The surface our binder covers is a largely helical patch on a GAF domain-containing protein from Sphingomonas. Two stretches far apart in the sequence come together here, presenting aromatic and aliphatic side chains with polar and charged ones among them.

Here is the target: MGQIAYLQRWNALHETIARMQGAGSVEGAIEVVRETARHVTGAEGVTVIRRIGDEVAYIAEDAISPLWTGQQFPIERCISGLAILHNRPIVIPDIEHDARVPLNLYLSTFVRSMAMFPVGTPIPSAAIGAYWRSRHDIDGRSIMLLSALARALGTVLDILPATARARTEPPELRRAG

And here is the starting design, a 72-residue minibinder: MKNMSFAEAMIKAFRKFLRENGFSGHGRDVELSEEEIDRLYEFSLRFMREHGFIPLMEKEPLKFIFEDFKER

Folding the sequences together gives this model.
């Protein structure tokens, strides 16, 4: 039962990737992630975070209740920033017992466990966060799906920003897309 | 290619691997060595690529899926 469901999540991941590749813009690819990542990973919340200088910006989310979309934080003072700075995933089975967690940002949310994956190599420019309302050891299979999703988004972002934003993308295409 | 889902292709790859390597049907009683898992992985990646899928699955996820597949 569980492993057949896992294959179906991998199937959903491949559909997500095809949609990201066809999105035509960074914003479109991020929206595809927002629409699909909870299903793919089994998380109760997902965020997409971008690095902007020495800060990180929470730019998209899909969660059972609000997280941090629209806010920015110093890169060295949040889990997403640490994952980006160290280019390593961070898995936290219990946010109340991990000294890295800025608990004041989490007190009003449903989050009790989480995983954060940097996006982009060799120098990450983004991250994907996944969140659960229960403290627990996060399923390794969900971690593997999140890892693959993060790698896929990284390759799409490396191509899209350099081509679509820096070149001559028509204003109509940008507004439509 | 576009008529077959990733999941369907993966199951077909497993079945084809088992047949070509002398294992029974669904492989319920099959215990693969690490070398045989490596061969299953490479075979599955090649099969998936030939069917139009960009291979993002690493060996560990494939091992989990294969164990579930063979227990049926």
């Amino acid at each position: 039962m569980g492993q057949i469901a896992y294959l179906q999540r991998w199937n959903a991941l491949h559909e997500t990737i095809a949609r990201m590749q066809g999105a035509g813009s960074v914003e479109g690819a991020i929206e595809v992630v927002r629409e699909t990542a909870r299903h793919v990973t089994g998380a109760e919340g997902v965020t997409v975070i971008r690095r902007i200088g020495d800060e990180v910006a929470y730019i998209a989310e899909d969660a059972i209740s609000p997280l941090w979309t629209g806010q920015q934080f110093p890169i060295e003072r949040c889990i997403s920033g640490l994952a980006i700075l160290h280019n390593r995933p961070i898995v936290i089975p219990d946010i109340e017992h991990d000294a890295r967690v800025p608990l004041n940002l989490y007190l009003s949310t449903f989050v009790r466990s989480m995983a954060m994956f940097p996006v982009g190599t060799p120098i990450p420019s983004a991250a994907i966060g996944a969140y659960w309302r229960s403290r627990h050891d996060i399923d390794g299979r969900s971690i593997m799906l999140l890892s693959a999703l993060a790698r896929a988004l990284g390759t799409v972002l490396d191509i899209l920003p350099a081509t679509a934003r820096a070149r001559t993308e028509p204003p109509e295409l940008r507004r439509a897309g | 290619m576009k008529n077959m889902s990733f999941a369907e292709a993966m199951i077909k790859a497993f079945r084809k691997f088992l047949r070509e390597n002398g294992f029974s049907g669904h492989g319920r009683d099959v215990e693969l060595s690490e070398e045989e898992i490596d061969r299953l992985y490479e075979f599955s990646l090649r099969f998936m690529r030939e069917h139009g899928f960009i291979p993002l699955m690493e060996k560990e996820p494939l091992k989990f899926i294969f164990e579930d597949f063979k227990e049926r």

The binder meets this patch with its first helix, its third helix and the loop leading into the third. Every structure and every effect on binding we will discuss comes from computation, with no experiment behind it. We compare each mutant with the best design so far, which we call the parent.

We begin with F6→A. In the binder's first helix, F6 rests against the target's L7, W10, N11 and H14. The mutant scores far below the parent, and it cannot be placed on the target with confidence. A methyl group probably leaves empty most of the space the ring fills.

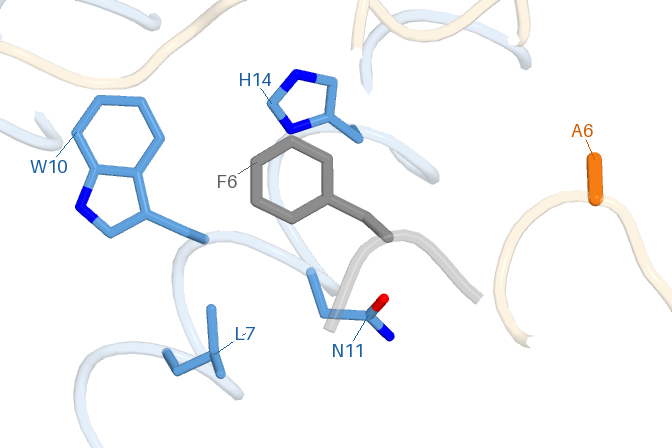
F6→A on the parent's pose, with the old side chain gray, the new one orange and target L7, W10, N11 and H14 blue. The close-ups each come from a single predicted structure, whose polar contacts are dashed; the discussion ignores those that don't recur across predictions.

Now take A7→K/F64→M. Binder A7 touches target L7 and N11, while F64, in the third helix, lies against target Y6, R141 and M144. This pair is predicted to bind more weakly. The binder shifts: K7 finds no steady partner, M64 moves to target Q3 and L7, and F6 loses target L7 and W10. Lysine may be too long for its site, but we cannot separate the two mutations.

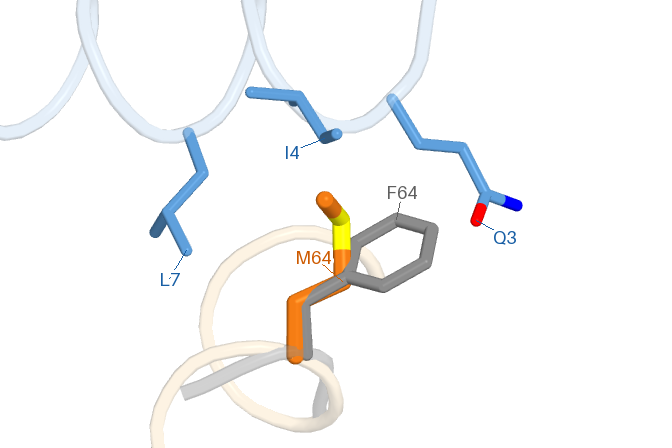
F64→M in the mutant's pose, with target Q3, I4 and L7.

I11→W enlarges a first-helix residue that leans on target L7. The result is inferior by the score. Tryptophan still touches L7, so the contacts offer no clear explanation.

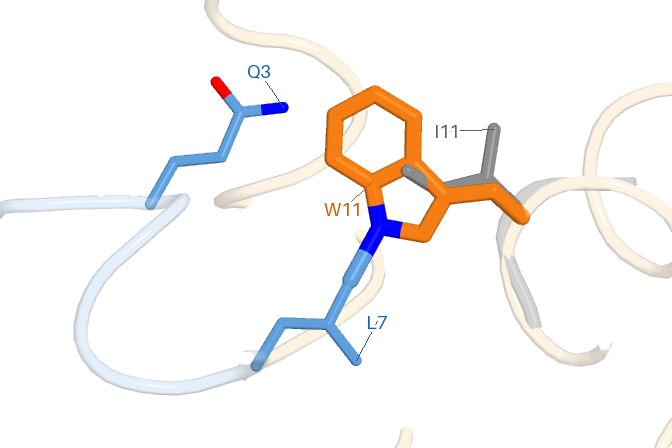
I11→W beside target Q3 and L7.

What about I65→W, in the third helix, where isoleucine meets target Y6 and L7? Predicted binding is much weaker, and no reliable arrangement emerges. The indole is probably too bulky for this spot.

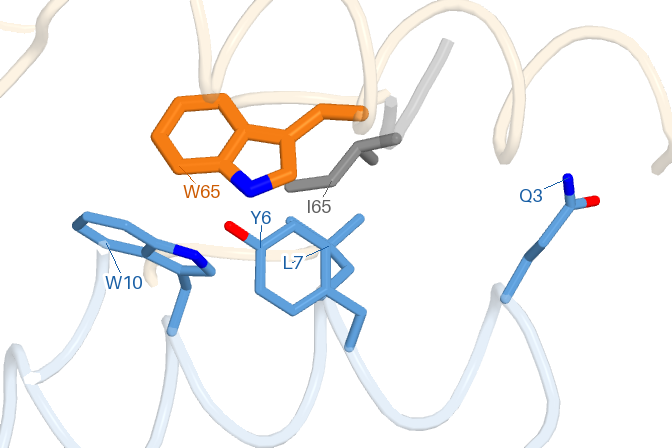
I65→W with target Q3, Y6, L7 and W10.

A7→S adds just a hydroxyl to the alanine that sits against target L7 and N11. It scores below the parent. The binder adopts a different pose, with serine hydrogen-bonding to target E15. The original fit seems to favor a small, nonpolar side chain here.

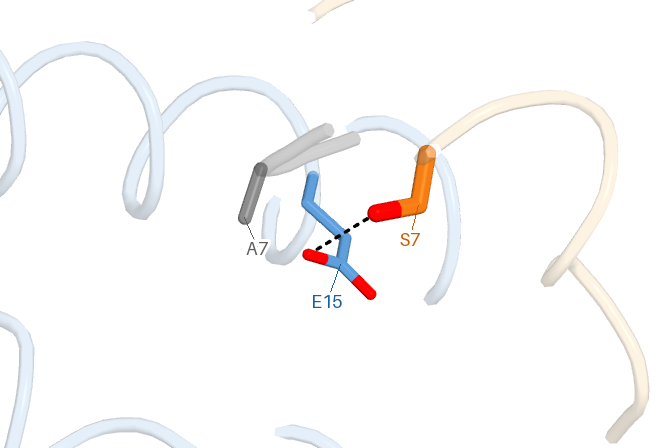
A7→S in the mutant's pose, with target E15.

S5→T alters a loop residue just before the first helix, one that only grazes target N11. The score is about level, so we keep the parent. Threonine is equally peripheral, which may explain the tolerance, although binder D68 loses some contact with target Q3 and I4.

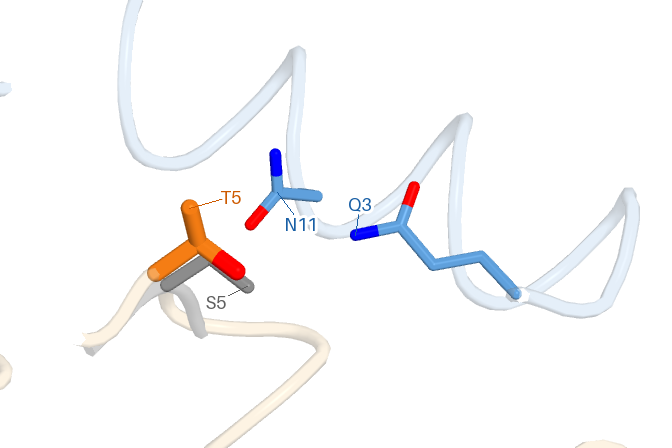
S5→T near target Q3 and N11.

With I11→A, we trim the isoleucine that touches target L7. This mutant is predicted to bind more weakly. Alanine makes no lasting contact, and binder D68 stops resting on target I4. Since tryptophan also scores lower, an intermediate size appears to suit this position.

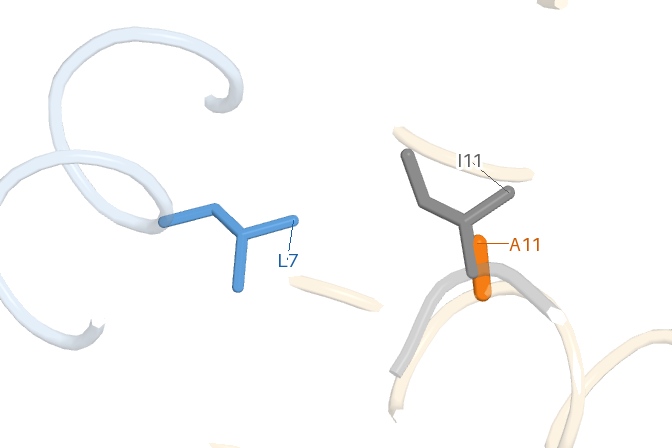
I11→A opposite target L7.

F6→L/I65→V shrinks two hydrophobic residues, the first touching target L7, W10, N11 and H14, the second target Y6 and L7. By the score it is far inferior, and its placement is uncertain. Hydrophobicity without the matching shape is apparently not enough, though either mutation could be responsible.

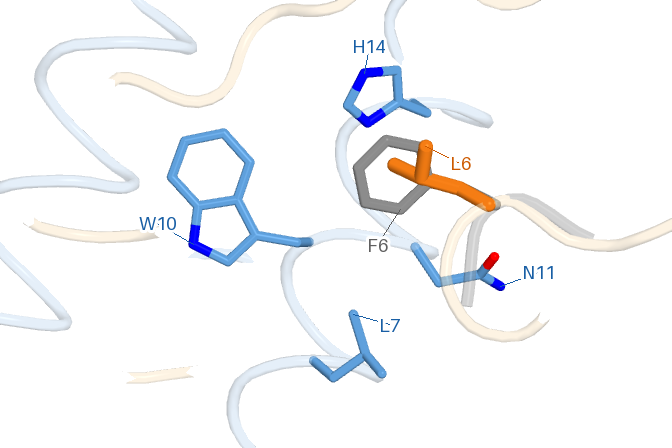
F6→L on the parent's pose, with target L7, W10, N11 and H14.

In F6→R/E58→D, that same ring becomes a cation, and the loop glutamate that forms a salt bridge with target R151 is shortened. The mutant falls far below the parent in score, with no dependable pose. Charge beside target L7 and W10 is plausibly costly, but the aspartate may contribute too.

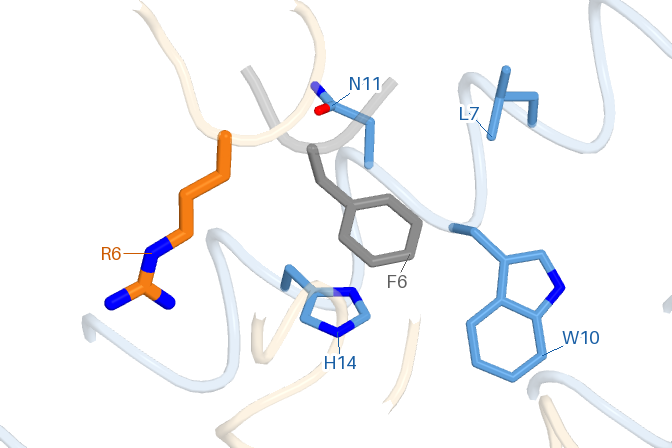
F6→R on the parent's pose, with target L7, W10, N11 and H14.

M57→W changes the binder's loop where it lies against target W10. The prediction is much weaker binding, and the complex has no well-defined geometry. Flexible methionine may fit around the target's ring in a way a rigid indole cannot.

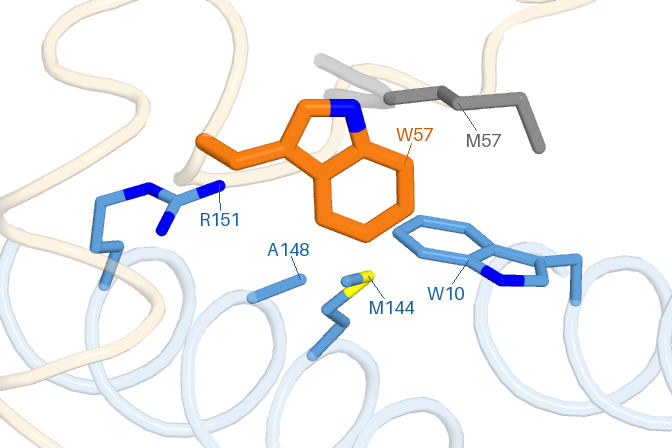
M57→W on the parent's pose, with target W10, M144, A148 and R151.

Consider P61→Y. This proline, early in the third helix, nestles among target Y6, W10 and M144. The mutant scores far lower and yields no trustworthy placement. Presumably those large neighbors leave too little room for tyrosine.

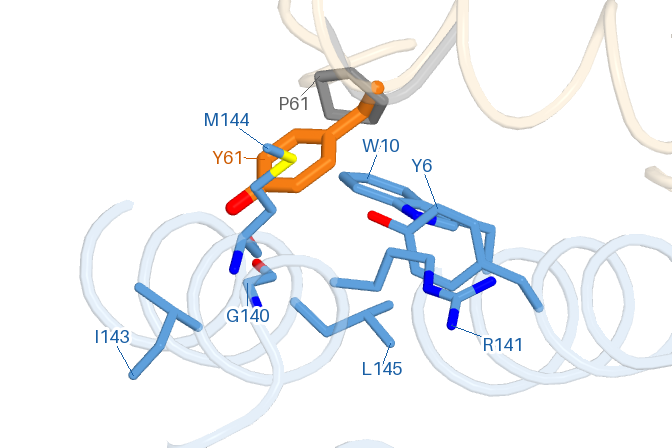
P61→Y on the parent's pose, with target residues including Y6, W10 and M144.

I65→K puts a charge where isoleucine contacts target Y6 and L7. It is predicted to bind far more weakly, again without a settled pose. Burying an amino group against those side chains would likely cost it its water with little in return.

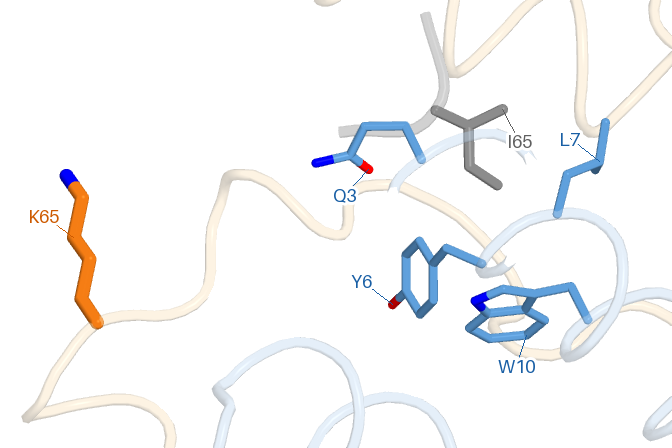
I65→K on the parent's pose, with target Q3, Y6, L7 and W10.

Back in the loop, we have L56→Y. Leucine touches target I17, and its backbone hydrogen-bonds to target R151. This mutant scores above the parent and takes its place. Tyrosine keeps both interactions and also lies against target R151 and A152, so broader coverage probably explains the gain. Elsewhere, binder D68 lets go of target I4.

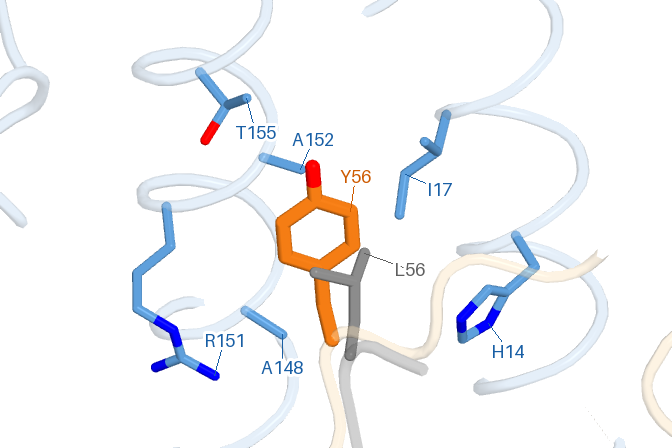
L56→Y with target H14, I17, A148, R151, A152 and T155.

D68→E lengthens a third-helix aspartate that now touches only target Q3. The mutant is predicted to bind more tightly, and we carry it forward. Glutamate rests against target I4 and Y6 and hydrogen-bonds to the backbone of A5 and Y6, while binder I11 picks up target I4. The extra methylene likely lets the carboxylate reach the free amide groups at the start of the target's helix.

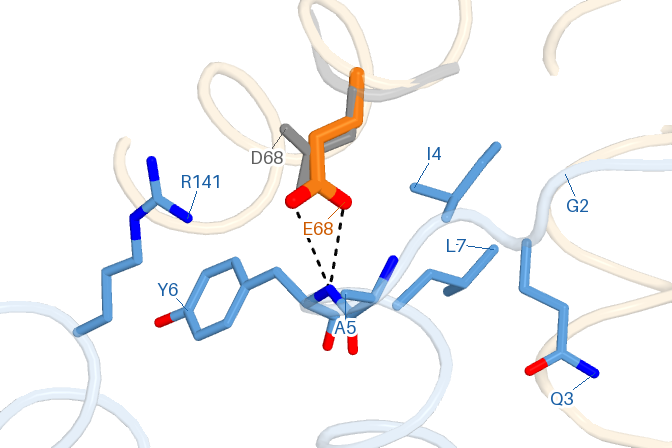
D68→E with target residues including I4, A5, Y6 and L7.

M10→R replaces a first-helix methionine that contacts target L7. The score drops far below the parent's, and we get no convincing pose. A charged guanidinium group is probably a poor partner for that leucine.

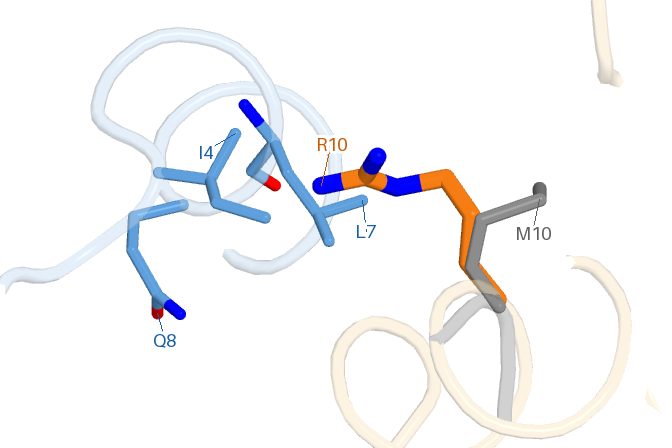
M10→R on the parent's pose, with target I4, L7 and Q8.

P61→Y comes up again in the current parent, where proline touches target W10 and M144. It is far inferior by the score. Tyrosine contacts M144 and hydrogen-bonds to its backbone, but the binder shifts, and its first helix loses contacts with target L7 and N11. It looks as though making room for the ring pulls the interface apart elsewhere.

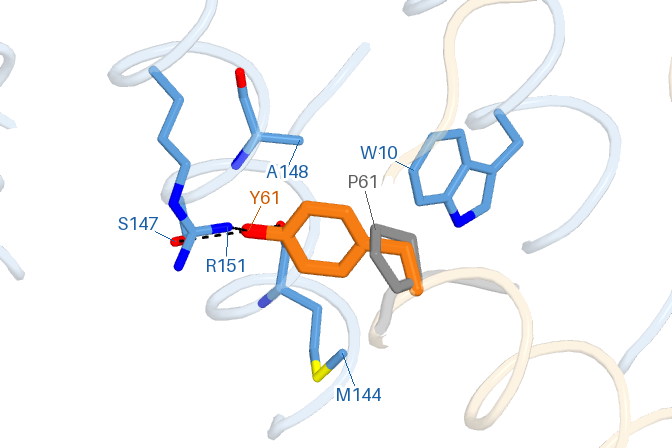
P61→Y in the mutant's pose, with target W10, M144, S147, A148 and R151.

P61→A/F64→L changes that proline together with the phenylalanine lying on target Y6, R141 and M144. The pair is superior by the score and becomes the parent. Alanine touches target Y6 as well as W10 and M144, while leucine keeps Y6 and R141 but gives up M144. Smaller side chains may let the helix seat more comfortably, though neither mutation can be credited alone.

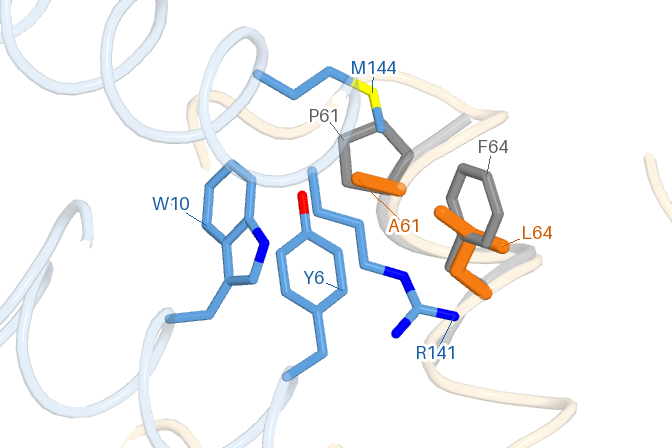
P61→A/F64→L with target Y6, W10, R141 and M144.

E58→P/R72→Q alters a loop glutamate that now only brushes target M144, S147 and R151, and the binder's terminal arginine, which touches target I4. Predicted binding is essentially unchanged, and the parent stays. Proline meets target W10 and M144, and glutamine retains I4. Why the added contacts bring no gain is unclear.

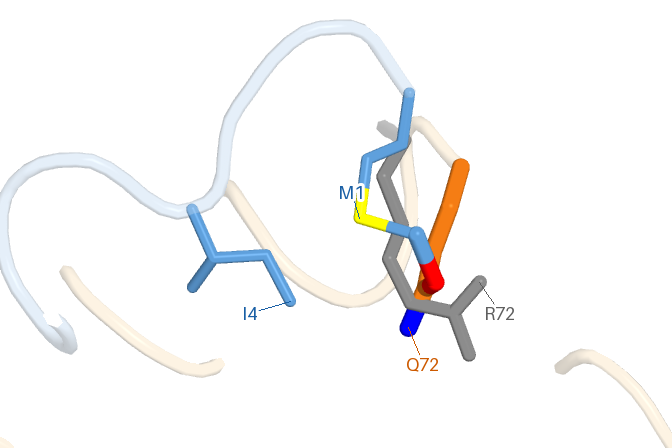
R72→Q near target M1 and I4.

The best design, then, carries L56→Y/P61→A/F64→L/D68→E. It is predicted to bind much more tightly than the start, with a confidently modelled interface.

Here is its sequence: MKNMSFAEAMIKAFRKFLRENGFSGHGRDVELSEEEIDRLYEFSLRFMREHGFIPYMEKEALKLIFEEFKER

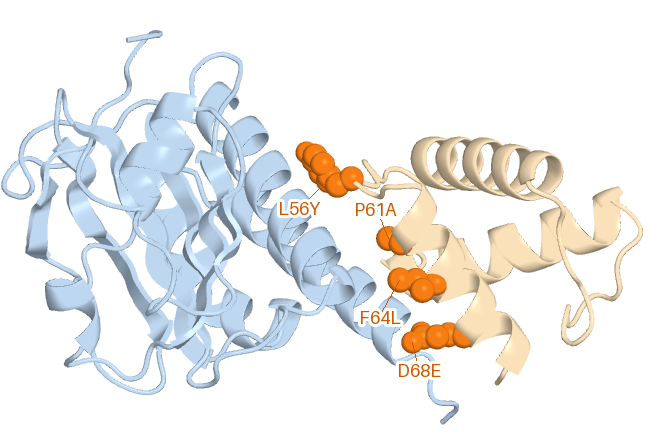
The whole final complex, with the target pale blue, the binder pale orange and side chains that differ from the start as orange spheres.

So what does this target want from a binder? The predictions favor a closely fitted nonpolar face over target Y6, L7 and W10. On the binder, that means phenylalanine at 6, alanine at 7, methionines at 10 and 57, and isoleucines at 11 and 65. They also favor a compact residue at 61, with alanine there and leucine at 64 supported only as a pair.

At the two ends of that face, they favor reach. Binder Y56 spreads over target I17, A148, R151 and A152 and, in the final model, hydrogen-bonds to T155. Binder E68 caps the target's helix through the backbone of A5, Y6 and L7.

Binder positions 5, 58 and 72 appear more forgiving, on limited evidence. The predictions argue against charge at 10 or 65, large rings at 11, 57, 61 or 65, a polar group at 7, and cutting back the side chains at 6 or 11.